Mutations in a nanobody designed against a Providencia HTH cro/C1-type domain-containing protein

Target sequence: MNDEKKLSNETLGKFIKAARLSLNITSTEMAKKASISESIYSKYEDGTLSIYIDHLVVFANILNIDLKTCFDVYISPEKYNS

Starting nanobody (VHH) sequence: QVQLVESGGGLVQPGGSLRLSCAASGFIFSIIFMGWYRQAPGKQRELVARFFGGGSTNYADSVKGRFTISGDNAKNTVYLQMNSLKPEDTAVYYCNAAISSSRGYPDIYLYWGQGTQVTVSS

The site on the target comprised a helical face from K14 to S22, the stretch from L63 to T69, and the C-terminal end. The nanobody approached it with all three CDR loops and part of its framework. Numbering is sequential along each chain. All structures and binding changes below were computed, not measured. Each step was compared with the parent sequence, the best design up to that point.

Step 1. Changing F to R at position 52, in CDR2, was predicted to make binding much weaker. F52 had rested on target F15 and I65, and the variant could not be placed reliably. This hydrophobic patch probably offered little compensation for burying a charge.

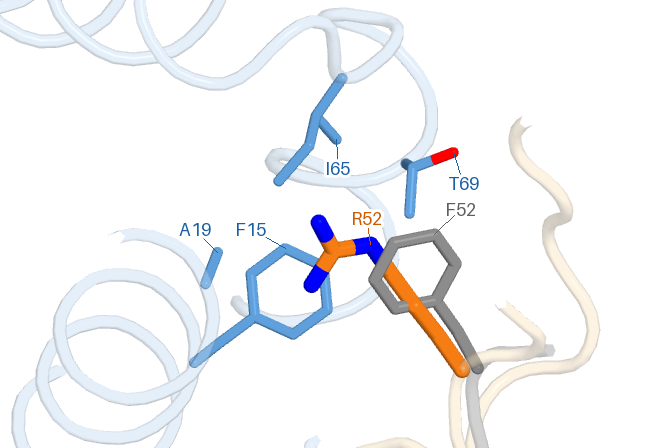
F to R at position 52, overlaid on the earlier pose near target F15, I65 and T69, with the old side chain gray, the new one orange and target residues blue. Dashes in these pictures mark polar contacts in a single prediction; the text goes by what most predictions agree on, which may be fewer bonds.

Step 2. I to T at position 32 (CDR1) with L to F at position 110 (CDR3) was expected to hurt. I32 had lain against target K14, F15 and A18, and L110 against target L21 and S22. The variant's pose was uncertain, so either threonine's polarity or phenylalanine's bulk could have been responsible.

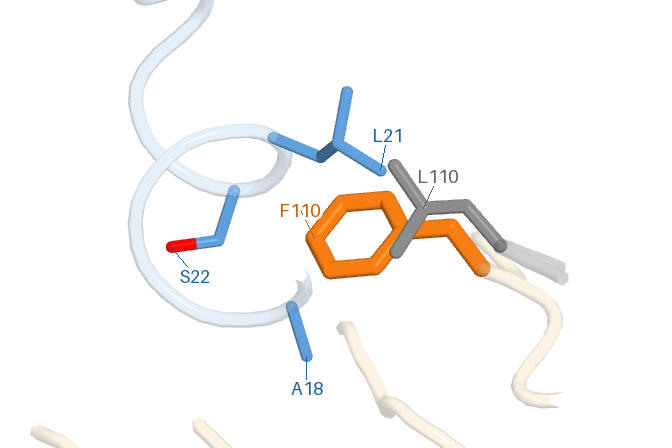
L to F at position 110, near target A18, L21 and S22.

Step 3. With N to L at position 58 (CDR2) and R to Y at position 103 (CDR3), the nanobody was predicted to bind more weakly. N58 had hydrogen-bonded to the backbone of target N64, and the R103 backbone to target K14. No dependable pose emerged, but leucine's side chain cannot replace asparagine's hydrogen bond.

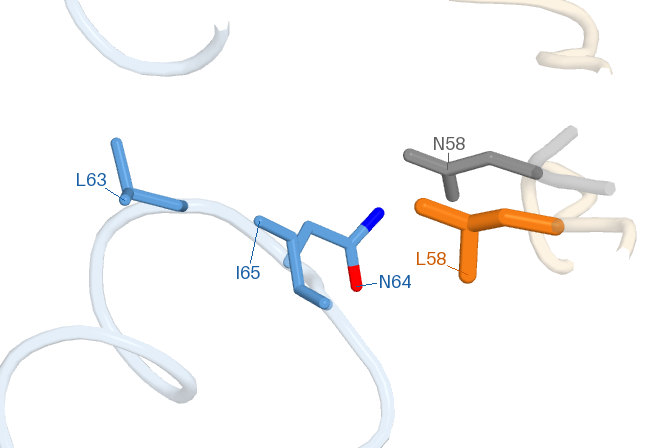
N to L at position 58, near target L63, N64 and I65.

Step 4. S to L at position 56 and N to D at position 58, both in CDR2, were together expected to hurt greatly. S56 had sat against target T69, where leucine may have been too large. Aspartate also lacks the amide donor with which N58 probably bonded to the target backbone. The binding arrangement was unresolved.

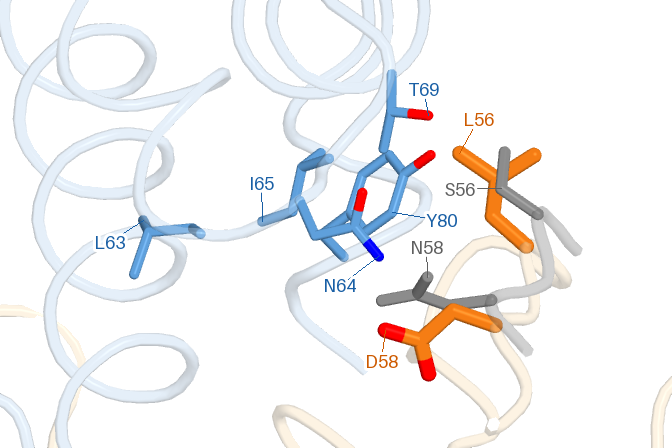
S to L at position 56 and N to D at position 58, near target N64 and T69.

Step 5. G to S at position 54, in CDR2, gave a variant predicted to bind more weakly. G54 had only grazed target K79 and Y80, and the variant had no reliable pose, so the contacts did not explain the loss.

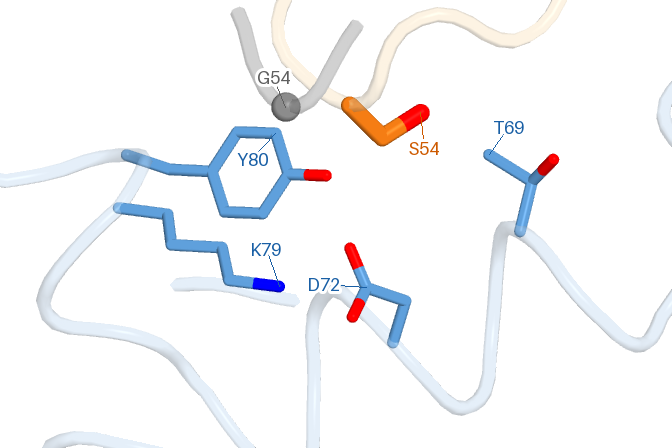
G to S at position 54, near target T69, K79 and Y80.

Step 6. S to R at position 30 (CDR1) with L to N at position 110 (CDR3) was predicted to tighten binding, and the pair was carried forward. Position 30 moved from target S82 to Y80, whose ring suits arginine's long side chain. N110 gave up leucine's contact with target L21, kept S22 and hydrogen-bonded to the A18 backbone. Binder F29 and W112 gained contacts with target S82 and S22, respectively. Either mutation could have supplied the benefit.

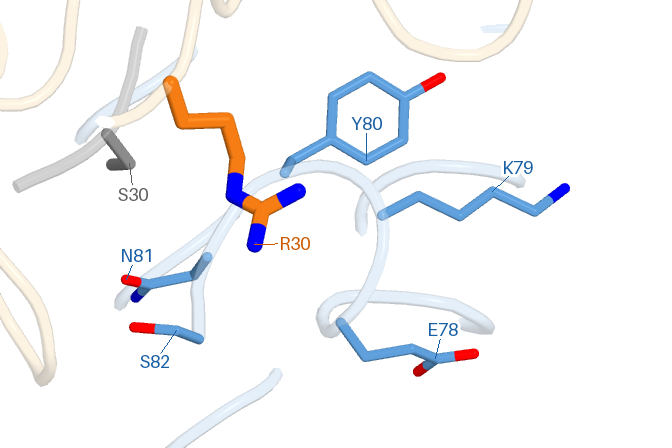
S to R at position 30, near target Y80, N81 and S82.

Step 7. Combining S to E at position 56 with N to D at position 58 was expected to hurt badly. In the parent sequence, S56 hydrogen-bonded to target T69 and N58 to the target N64 backbone. The variant's placement was uncertain. Its carboxylates could not donate hydrogen bonds and may have been repelled by target D66 and D72.

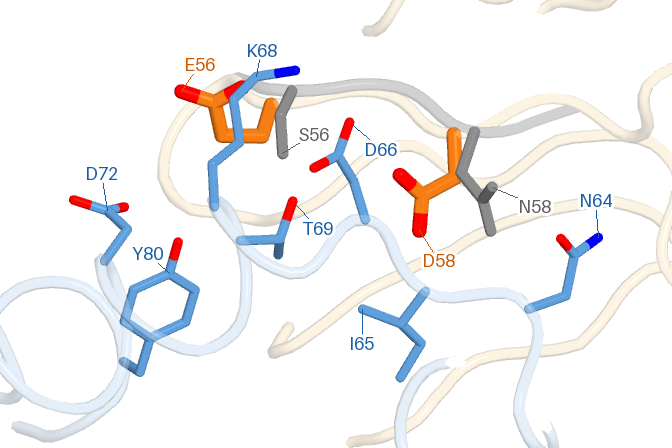
S to E at position 56 and N to D at position 58, near target N64, D66, T69 and D72.

Step 8. Much weaker binding was predicted for R to W at position 30 with R to Y at position 103. R30 had leaned on target Y80, while R103 only brushed target S82. No trustworthy pose was found. Rigid rings may have fitted poorly here, although neither mutation was isolated.

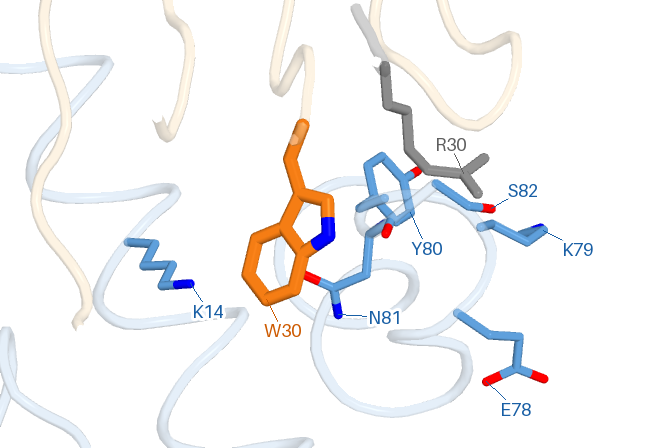
R to W at position 30, near target Y80, N81 and S82.

Step 9. I to E at position 32 with N back to L at position 110 was expected to hurt. E32 formed a salt bridge with target K14 but abandoned isoleucine's contacts with F15 and Y80. L110 regained target L21 and lost the bond to A18. The nanobody shifted, pulling its R30 off target Y80 and close to the like-charged K14. The salt bridge apparently did not repay these losses.

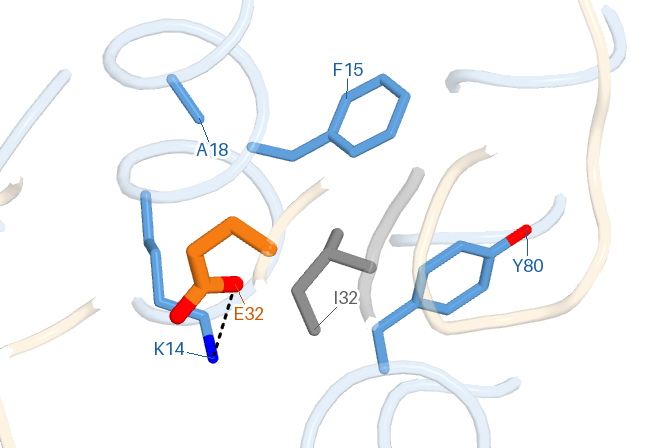
I to E at position 32, near target K14, F15 and Y80.

Step 10. The variant with F to H at position 52 and Y to R at position 105 (CDR3) was predicted to bind more weakly. The smaller, more polar H52 kept target F15 and T69 but lost I65. R105 traded tyrosine's contact with target L7 for a salt bridge with E10, while approaching the positive K6. Reduced hydrophobic contact and repulsion may both have contributed.

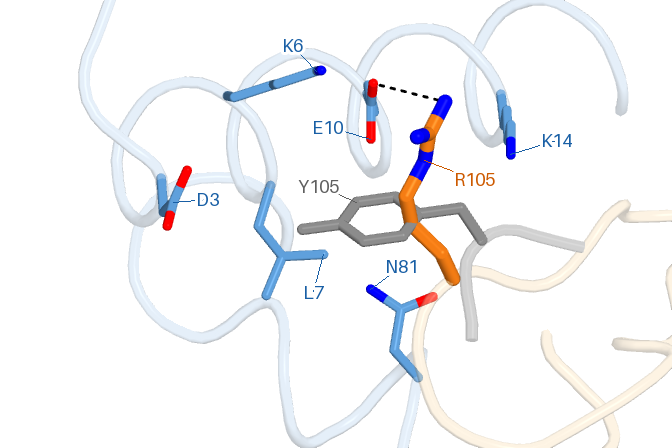
Y to R at position 105, near target K6, L7 and E10.

Step 11. I to P at position 32 was predicted to make binding much tighter and was kept. Proline touched target F15 and Y80, as isoleucine had. Meanwhile, binder R30 gained a hydrogen bond to the target E78 backbone, and binder I108 reached target N81. Proline probably held CDR1 in a favorable shape while keeping a nonpolar surface against the aromatic rings.

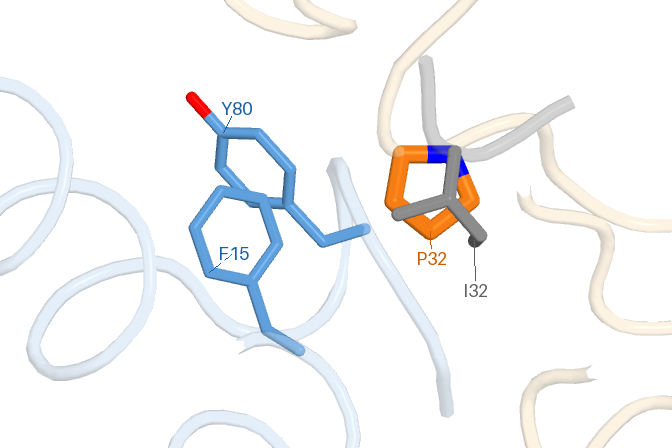
I to P at position 32, near target F15 and Y80.

Step 12. G to T at position 104 and I to E at position 108, both in CDR3, were expected to hurt severely. Position 104 lost only a marginal contact with target S82. I108 had pressed against target K14 and N81, whereas E108 merely skimmed K14, F15 and A18, without a salt bridge. Binder S100 also lost its hydrogen bond to target N81. Position 108 seemed to need a nonpolar group, though threonine may also have strained the loop.

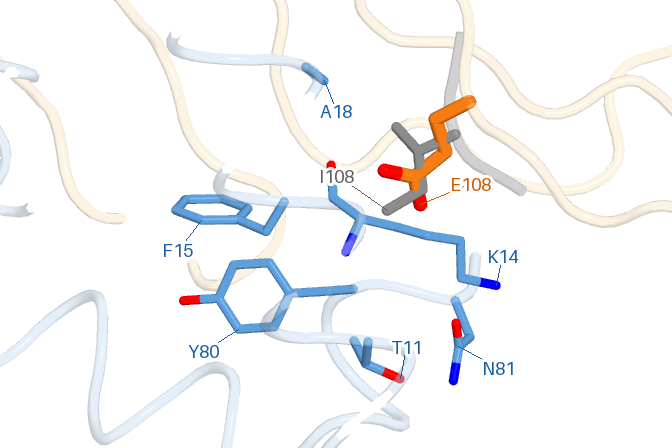
I to E at position 108, near target K14, F15, A18 and N81.

Step 13. Weaker binding was predicted for P to G at position 106 (CDR3) with I to V at position 108. P106 had contacted target E10 and bonded through its backbone to N81; glycine only grazed target K17. V108 lay against target K14, A18 and L21 in a shifted pose that took binder P32 off target F15. A more flexible CDR3 may have positioned the nanobody less well.

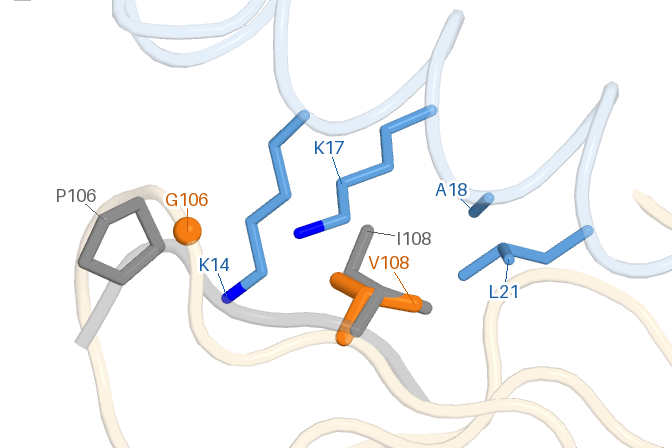
P to G at position 106 and I to V at position 108, near target K14, K17, A18 and L21, with the old binder overlaid on the new pose.

Step 14. R to I at position 30 left predicted binding about the same and was not adopted. Isoleucine lost the hydrogen bond to target E78 but covered K79, Y80 and N81. Contact with the target's tail therefore seemed to matter more here than positive charge.

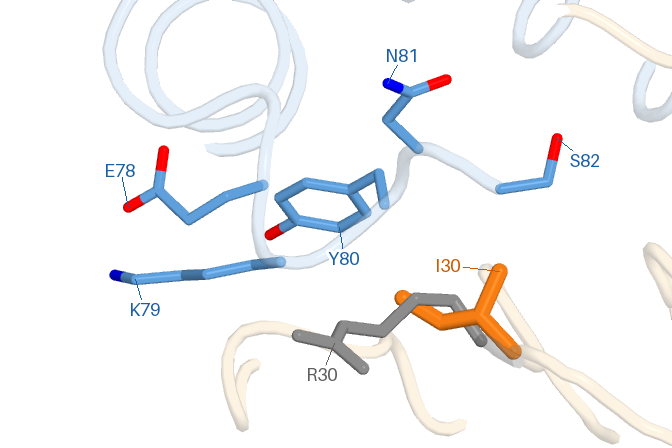
R to I at position 30, near target E78, K79, Y80 and N81.

Step 15. F to Y at position 29 (CDR1) with N to A at position 110 was predicted to weaken binding greatly. F29 had touched target S82, and N110 had bonded to the target A18 backbone, which alanine's side chain cannot do. With no settled pose, an effect of the tyrosine hydroxyl could not be excluded.

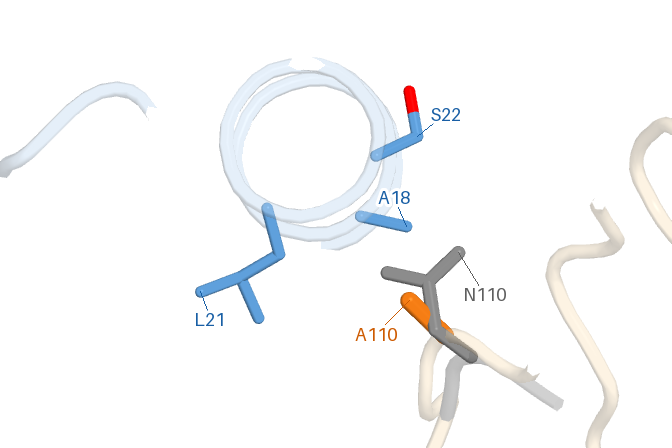
N to A at position 110, near target A18, L21 and S22.

Step 16. With F to G at position 29 and G to D at position 54, the nanobody was predicted to bind much more tightly, and both mutations were retained. G29 made no lasting contact, and binder R30 took over target S82 while losing its bond to E78. D54 kept glycine's backbone hydrogen bond to target Y80 and added a salt bridge with K68 and a hydrogen bond to T69, despite the nearby negative D72. Serine, in step 5, could not have formed that salt bridge. It plausibly drove the gain, but G29 may have contributed.

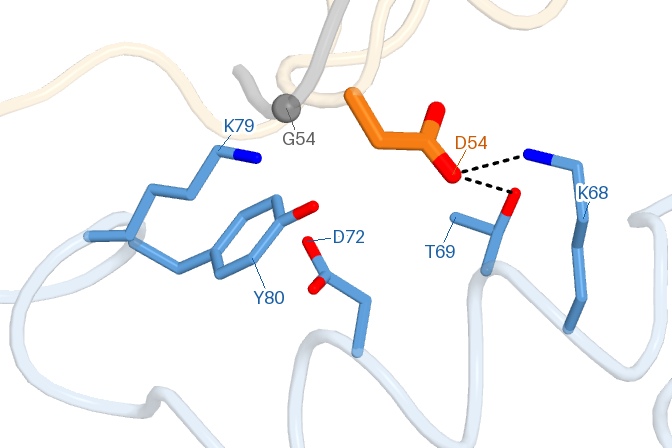
G to D at position 54, near target K68, T69, D72 and Y80.

Step 17. G to L at position 53 with S to G at position 56, both in CDR2, made little predicted difference, so the parent sequence stood. L53 settled against target K79 and Y80, where glycine had scarcely reached Y80. However, position 56 lost its hydrogen bond to target T69, and binder D54 its bond to Y80. Gains and losses may have cancelled.

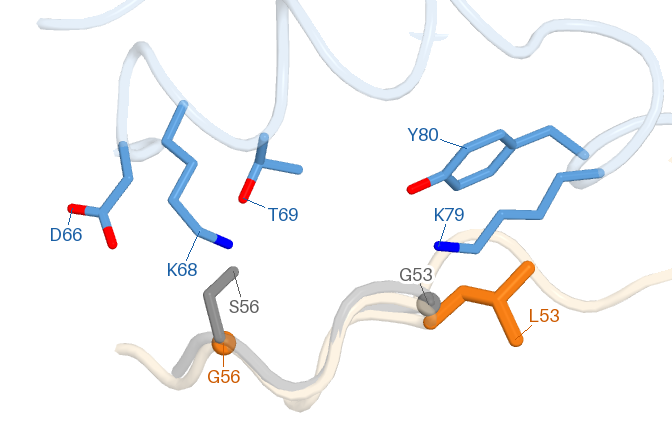
G to L at position 53 and S to G at position 56, near target T69, K79 and Y80.

The best design came from step 16 and carried G29, R30, P32, D54 and N110. It had a confidently modelled interface and was predicted to bind much more tightly than the starting nanobody.

Final sequence: QVQLVESGGGLVQPGGSLRLSCAASGFIGRIPFMGWYRQAPGKQRELVARFFGDGSTNYADSVKGRFTISGDNAKNTVYLQMNSLKPEDTAVYYCNAAISSSRGYPDIYNYWGQGTQVTVSS

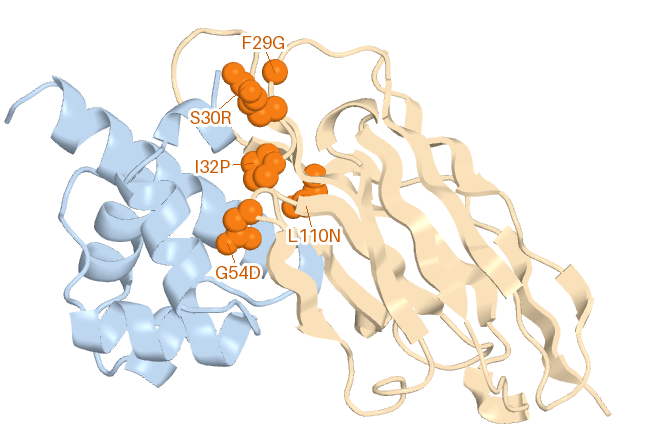
The final complex, with the target pale blue, the binder pale orange and side chains differing from the start as orange spheres.

Overall, the predictions favored nonpolar cover of the target surface around F15, A18, I65 and Y80, supplied by binder P32, F33, F52 and I108. Around this, they favored compact polar side chains: binder D54 at target K68 and T69, N58 at the target N64 backbone, and N110 at the target A18 backbone. Position 30 accepted arginine or isoleucine against the target's tail, and position 29 did not need a ring.

The predictions disfavored charged or polar replacements at binder positions 32, 52 and 108, acidic residues at 56 and 58 together, and loss of proline at 106, although most of this evidence came from paired mutations. A new salt bridge accompanied a predicted gain when it was added beside the hydrophobic contacts, but not when it displaced them.